# Fitting a minibinder to the strands of a Staphylococcus dioxygenase

A tyrosine projects from a strand of the target, a TauD/TfdA family dioxygenase from Staphylococcus, offering both a ring to lean on and a hydroxyl for hydrogen bonding. A 63-residue minibinder is modelled against the site around it.

Target sequence: MENSGSDVFFSYHVEDAIHPYKPDYLALYCLKSDHEKVAITETASISEAIKNLNASTLNILRNPMYELHPSASFNSSHLSRKVSVIGGSQKQPKLLIYETLMQGIEDEAEKTLNELKEILSKVSNGVQLNPGELIILDNNKVAHARSAFKTRYDGEDRWLQRMFSINDLKGLENYMKGDENIFIPLVDILKEK

Starting binder: MKIKGEIKNDVIIASIELDDDDEDLDLDDLFEDIFRRALKLFIDYKGDPDDLDAIGRIFIERI

Computed backbone of the complex, before any changes:
């Protein structure tokens, strides 16, 4: 059984990275903090990260030389995607990364990915969310992570409400049935292609 | 409700102060209202300022 809970650092990623209809904004609203108040939500902006990378590295990161995999607990390796890590314009760069589910297809690409991972950690900002506080991040531009914390299972553990926004539903409405608050599984979307 | 915060590097950090009317809302409606209002206040929003639906579809995750 994979340990995916509070006790390990959750490394940098964009939310639902492999999903073709991933959210545009992710929101976390804090209802209860962790008992020891040590859980830190980390955010790293691609706009800050690119200031620390040379042009050669940035050019490679814009090419589709990286494989992005579904979750390790999801037995669907055939659903992997070849992607670029940096997109968008030079003035408005976009980021697609999931540090634990992504690697370069060649040594040079992997080296650039590792360079970016180091820079994301360096430019990251941390916030400890308290009850009544909200963080919203642009999921096309900001990778997030979370530090480890302890769970006591006493009804007073950390409680964040997660919310997502999708700006344009074109194409997604064909997969939405009934309650629209639930993401459509990637397998169902890919089968219909 | 009152929302105070800032946006920096494509991240909004805000504090939400609820009032009596907010406490009467269903929780899903409350969370959606919080999210839409915060986006509207801190994102450069070019549409009709009273049109909260222009922000797009919000999904509330059940945990």

Every structure here is computed, and every verdict on binding comes from a prediction, with nothing measured.

That tyrosine is target Y25. In the starting model, the binder's second strand pairs with the backbone of target G132 to D138, its third strand runs along target R162 to I166, and its second helix covers the largely nonpolar surface between them. Each step makes replacements in the incumbent, the best design so far. Residues belong to the binder unless marked as the target's.

## The third strand and its approach

Would I34V/I60K hurt the binder's grip on the target? Yes, predicted binding is far weaker, so the starting design remains the incumbent. On the second helix, I34 rests against target Y29, whereas the shorter valine only grazes target L134. On the third strand, K60 still meets target M163 but brings a charge to a nonpolar contact. Either change could be responsible.

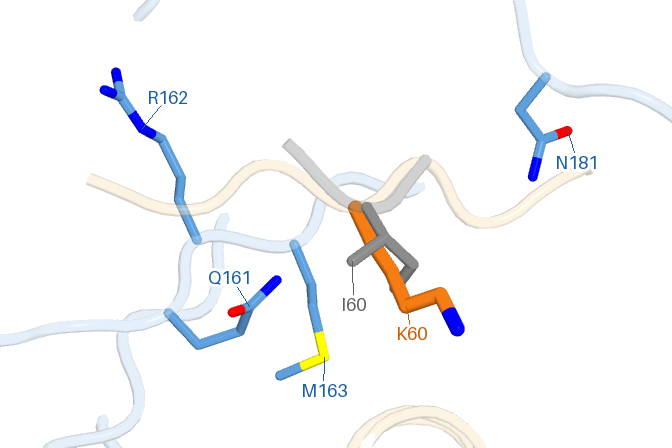
I60K beside target Q161, R162 and M163, with the old side chain gray, the new one orange and target residues blue. Only one of the repeated predictions is pictured each time, with dashes for its possible hydrogen bonds; only those that persist from model to model count as bonds in the text.

Would you keep R57N or drop it? Keep it; predicted binding improves, and it becomes the incumbent. This loop position retains its backbone hydrogen bond with target I166 and its contact with target L169. Asparagine gives up arginine's contact with target E180 but adds a side-chain hydrogen bond to the backbone of target I166. A short amide probably suits this exposed stretch of main chain better than a long, flexible side chain does.

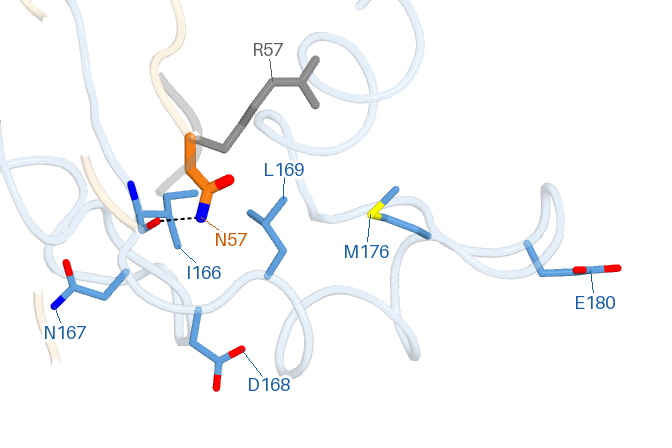
R57N with target I166, L169 and E180.

Is D51A/N57E favourable or unfavourable for binding? Strongly unfavourable in the prediction, so it is discarded. Loop residue D51 hydrogen-bonds to target Y25 and N167, while alanine makes no lasting contact. E57 preserves the backbone pairing with target I166 but loses the side-chain bond, as a carboxylate cannot donate one the way an amide can. Both replacements remove polar links, and their costs cannot be separated.

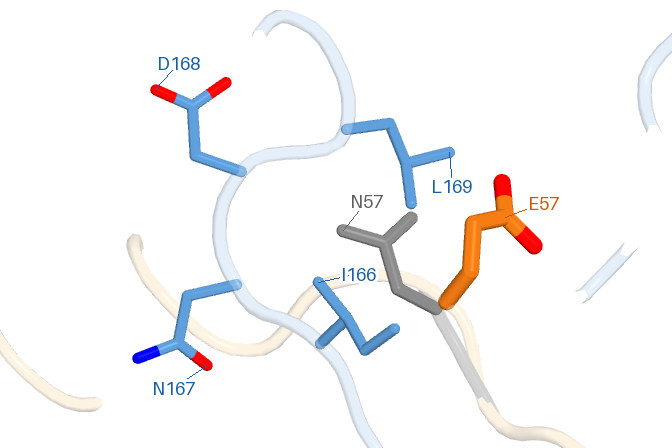
N57E with target I166, N167, D168 and L169.

Is D53Q a weaker or stronger partner for the target? Apparently neither in the model, and the incumbent stays. Aspartate and glutamine alike only brush target N167 from the third helix, which suggests that the charge here matters little.

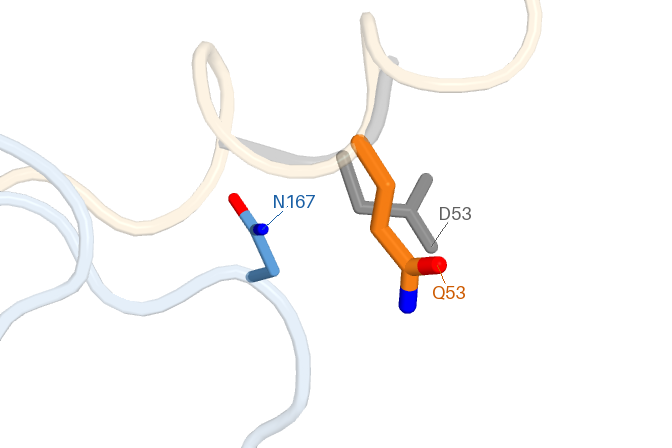
D53Q near target N167.

## The helical face and the strand beside it

Would F35Y loosen the binder's hold? No, binding is expected to hold steady, and F35 is retained. From the second helix, either ring nestles among target A27, I136, M163, F164 and S165. Tyrosine adds hydrogen bonds to target S165 and the backbone of target Y25. These may do no more than repay the cost of taking its hydroxyl out of water.

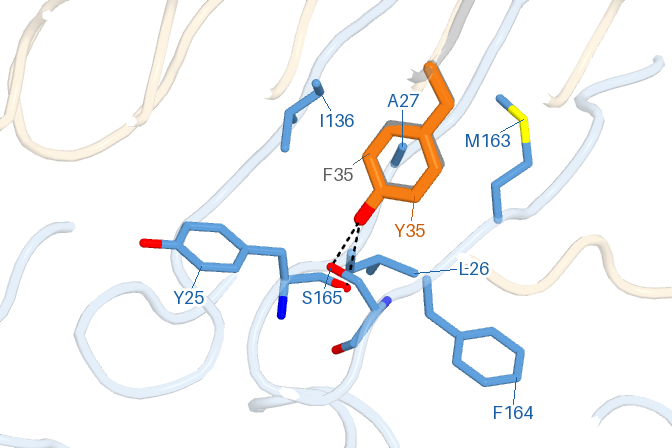
F35Y among target Y25, A27, I136, M163, F164 and S165.

Should I13Y/A54V be kept or dropped? Drop it; modelled binding suffers. On the second strand, Y13 maintains isoleucine's contacts with target V127 and I135 and adds a hydrogen bond to target T43. On the third helix, A54 sits against target Y25 and bonds through its backbone to target S165, and valine loses both interactions. The binder also shifts position. Crowding at 54 is a plausible cause, though the bulkier residue at 13 may contribute.

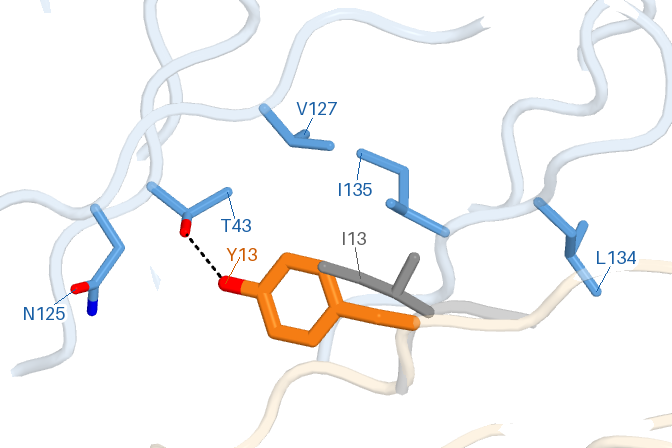
I13Y with target T43, V127 and I135.

Does F42L/I63Q count as favourable or unfavourable? Favourable for predicted binding, and both replacements join N57 in the incumbent. On the second helix, leucine touches target Y25 and I136 just as phenylalanine does. At the chain's end, I63 has no consistent partner, while glutamine lightly skims target W159 through R162. Leucine may fit more comfortably, or a polar terminus may help, but the contacts do not clearly explain the gain.

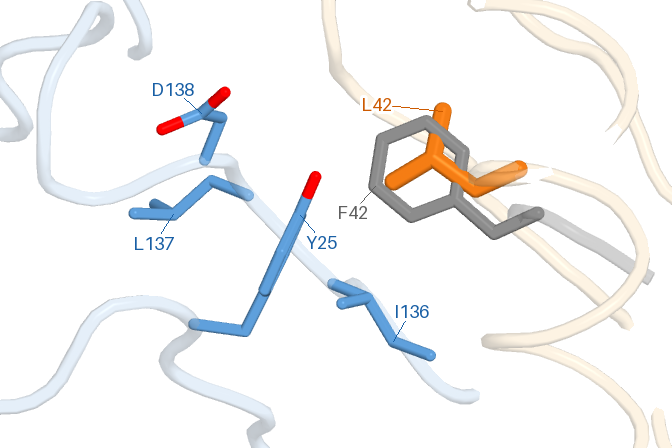
F42L with target Y25, I136, L137 and D138.

Does F35W/D48P make a weaker or stronger partner? Far weaker, the prediction suggests, and it is set aside. Tryptophan reaches target Y25 but lets go of target I136, proline removes the salt bridge between loop residue D48 and target K141, and the binder settles differently. The larger ring may overfill its pocket, although the lost charge pair or a stiffened loop could also account for the decline.

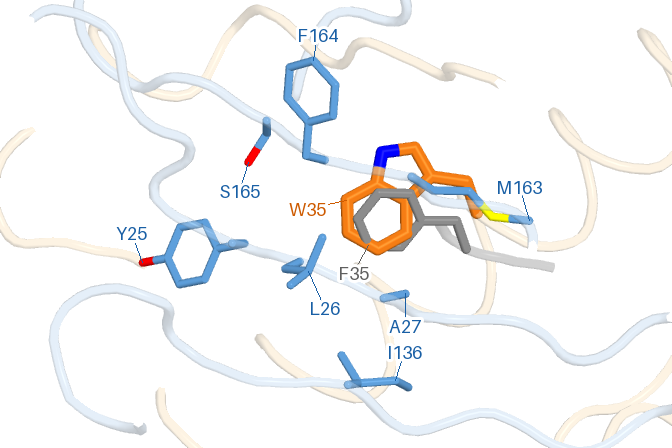
F35W among target Y25, A27, I136 and M163.

Would S15F hurt the binder's grip? No, computed binding is about the same, so serine stays. Serine lies at the fringe of target G132 and E133, and phenylalanine makes fuller contact with that glycine. With no pocket apparent beside this part of the second strand, the ring probably has little to gain.

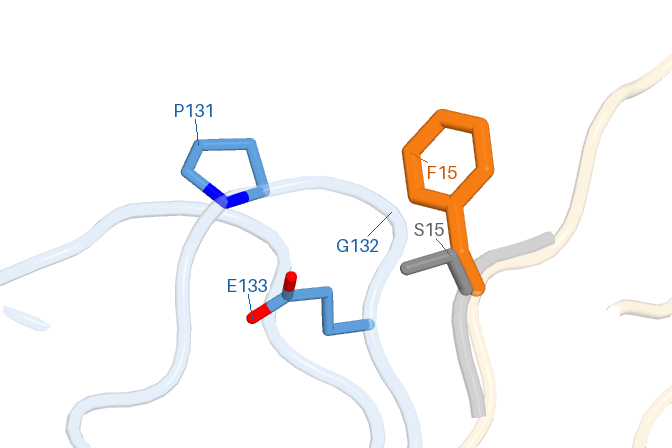
S15F beside target P131, G132 and E133.

Would you carry I13R/A54L forward? No, drop it; predicted binding suffers greatly. Arginine still meets target V127 but loses target I135, and it puts a charge on a nonpolar patch. Leucine at 54 loses the contact with target Y25 and the backbone bond to target S165, while nearby D50 and D51 lose their bonds to target N167. The resemblance to A54V suggests that 54 needs to be small, but both steps also alter 13.

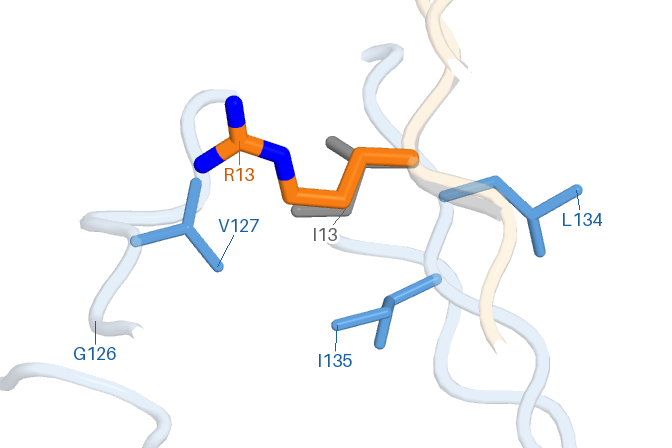
I13R with target V127, L134 and I135.

Is I43K favourable or unfavourable for binding? Very unfavourable, as computed, and isoleucine stays. I43 lies on the second helix, just within reach of target Y25 in the incumbent. Lysine presses closer to that ring, while neighbouring L39 and L42 lose contact with target I136. This lone replacement accounts for the loss, perhaps because a charged side chain unsettles the way the helix's nonpolar face sits on the target.

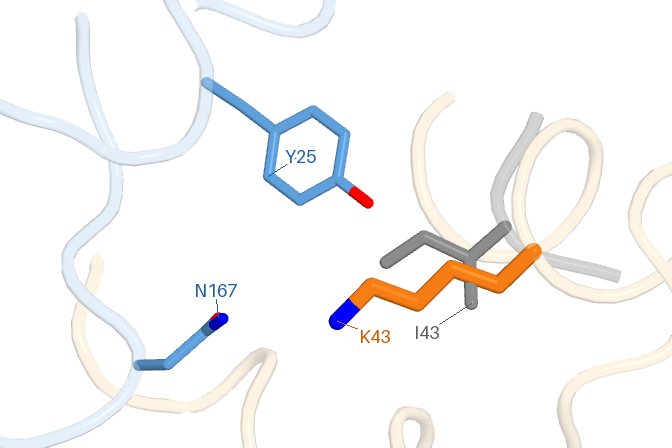
I43K near target Y25 and N167.

## The paired strands and their loops

Is V11L/I13V a weaker or stronger partner? Neither, by the prediction, and the incumbent stands. L11 keeps target T43 and L137 but loses valine's contacts with target I135 and V142. V13 covers target V127 and I135 as isoleucine does. This face of the second strand seems to tolerate modest changes in size among aliphatic side chains.

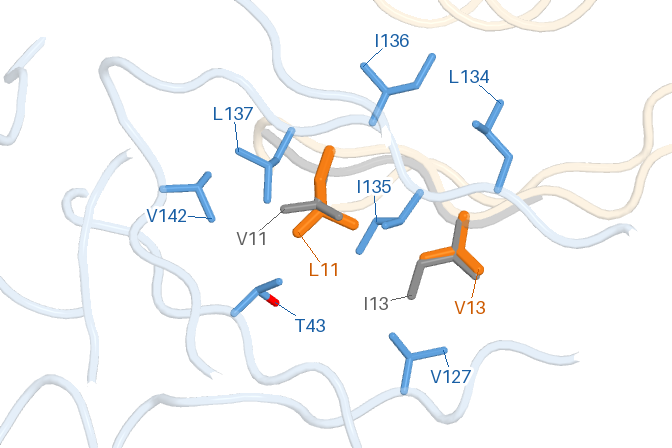
V11L/I13V with target T43, V127, I135, L137 and V142.

Would D10E weaken the hold on the target? No, modelled binding holds steady, and D10 remains. Both loop residues pair with the backbone of target D138 and touch target K141. Glutamate avoids aspartate's close approach to the negative charge of target D138 and hydrogen-bonds to target S45 and S47. These apparent advantages bring no clear gain, possibly because water competes well for such bonds.

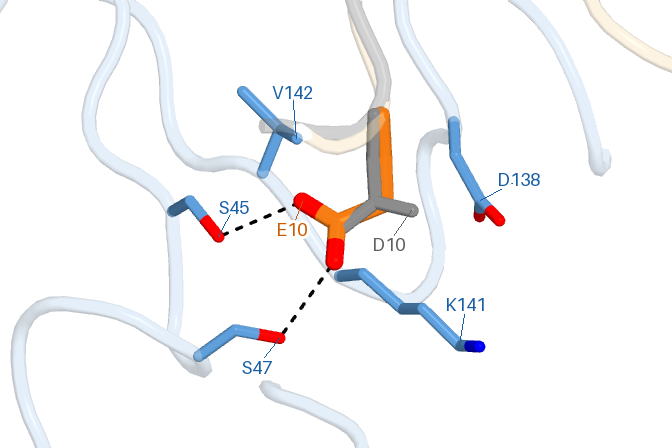
D10E with target S45, S47, D138 and K141.

Would you keep A14K/I58T or drop it? Drop it; predicted binding falls steeply. Lysine preserves alanine's backbone bond with target L134. On the third strand, threonine brushes target F164 and S165 much as isoleucine does, and elsewhere D50 loses its bond to target N167. These modest changes explain little. Either replacement might instead disturb the binder's own core.

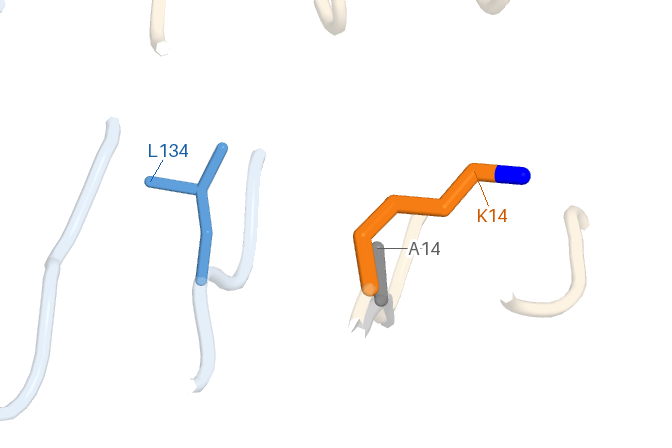
A14K beside target L134.

Is I12L favourable or unfavourable? Neither; it looks neutral in the model and is not adopted. Leucine reproduces both the backbone pairing and the side-chain contact with target I136, so the exact branching at this strand position seems unimportant.

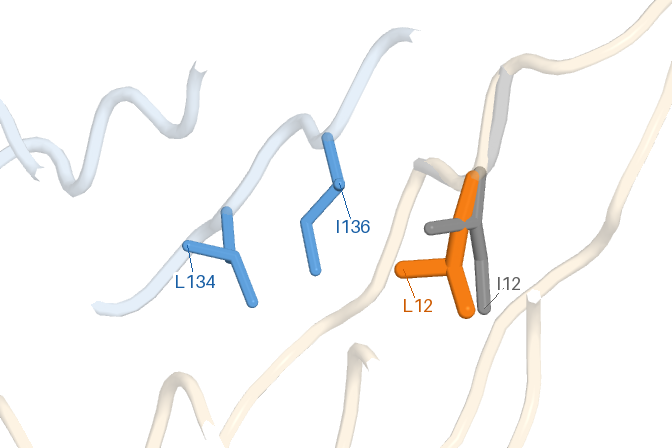
I12L with target L134 and I136.

Does N9E/A14Y give a weaker or stronger partner? Much weaker, it appears from the prediction, and the incumbent is unchanged. Loop residue N9 lies against target S45 and E48. Glutamate gains a hydrogen bond to target N125 but brings its negative charge close to target E48. Y14 keeps the backbone bond with target L134 and finds no new partner for its ring. Repulsion at 9 is plausible, as is excess bulk at 14, which would also fit the A14K result.

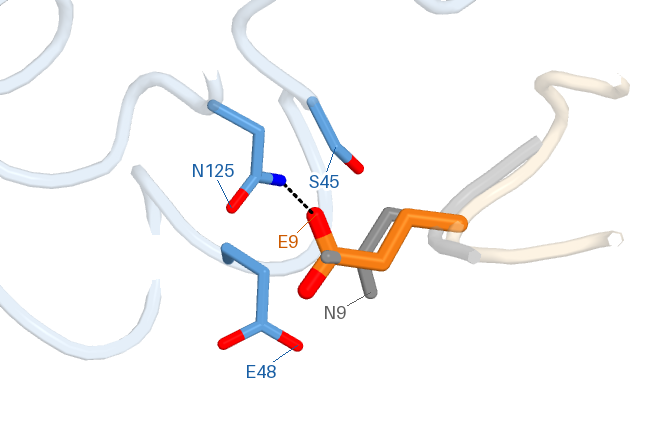
N9E with target S45, E48 and N125.

Would I16M/D50T hurt the binder's grip? Yes, it is expected to weaken binding, so it is dropped. I16 leans on target Y29 and pairs with the backbone of target G132, whereas methionine merely grazes that glycine. T50 loses the hydrogen bond from the backbone of D50 to target N167. Each replacement loosens a different part of the interface, and either could explain the result.

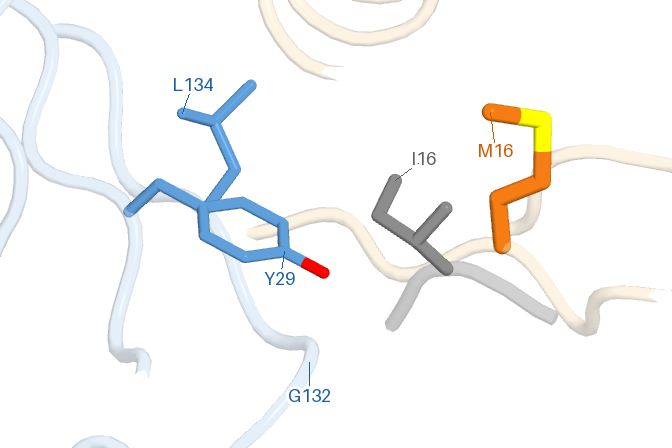
I16M with target Y29, G132 and L134.

Should N9H/I60V be kept or dropped? Either would do; predicted binding hardly shifts, and the incumbent stays. Histidine maintains asparagine's contacts with target S45 and E48, and valine maintains isoleucine's with target Q161 and M163. This fits the idea that charge is the difficulty in N9E and I60K, though neither is tested alone.

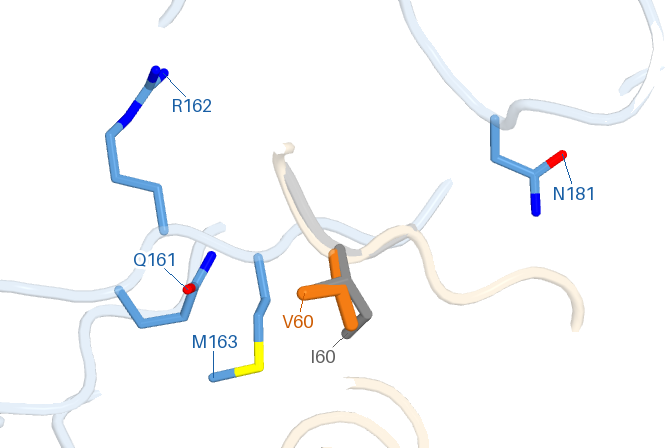
I60V with target Q161, R162 and M163.

## The whole interface

The best design carries F42L/R57N/I63Q. It is predicted to bind far better than the start, with a confidently modelled interface.

Final binder: MKIKGEIKNDVIIASIELDDDDEDLDLDDLFEDIFRRALKLLIDYKGDPDDLDAIGNIFIERQ

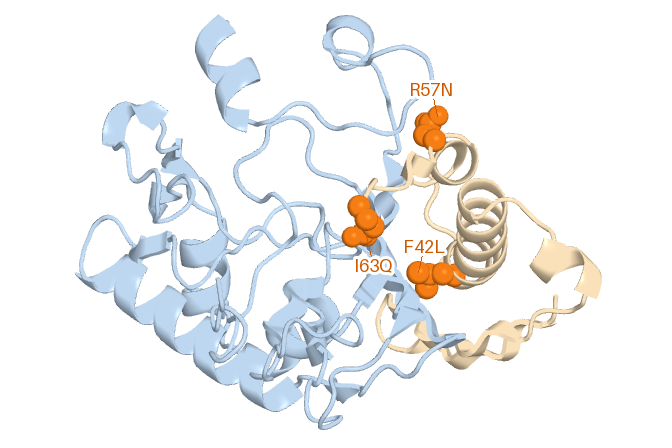
The final complex, with the target pale blue, the binder pale orange and the side chains of F42L/R57N/I63Q as orange spheres.

The predictions favour backbone pairing along both target edges: D10, I12, A14 and I16 against target G132 to D138, and N57, F59 and E61 against target R162 to I166. At 57, a short amide that also bonds to the target's backbone gives the only gain traced to a single replacement.

They also favour nonpolar cover across the site. That means aliphatic side chains at 11, 12, 13, 16 and 60, phenylalanine or tyrosine at 35, and a hydrophobic helix face at 39, 42 and 43 near target Y25 and I136. Leucine at 42 and glutamine at 63 are supported only as a pair. Around the rim, the best model has salt bridges from K46, D48 and E61 to target D138, K141 and R162 respectively, and D51 bonds to target Y25 and N167.

The clearest thing to avoid is lysine at 43. Paired replacements caution, less firmly, against bulk at 14 and 54, tryptophan at 35, positive charge at 13 or 60, an acid beside target E48, and loss of the polar links from 48, 50 and 51. Added hydrogen bonds at 10 or 35, or a ring at 15, bring no predicted advantage.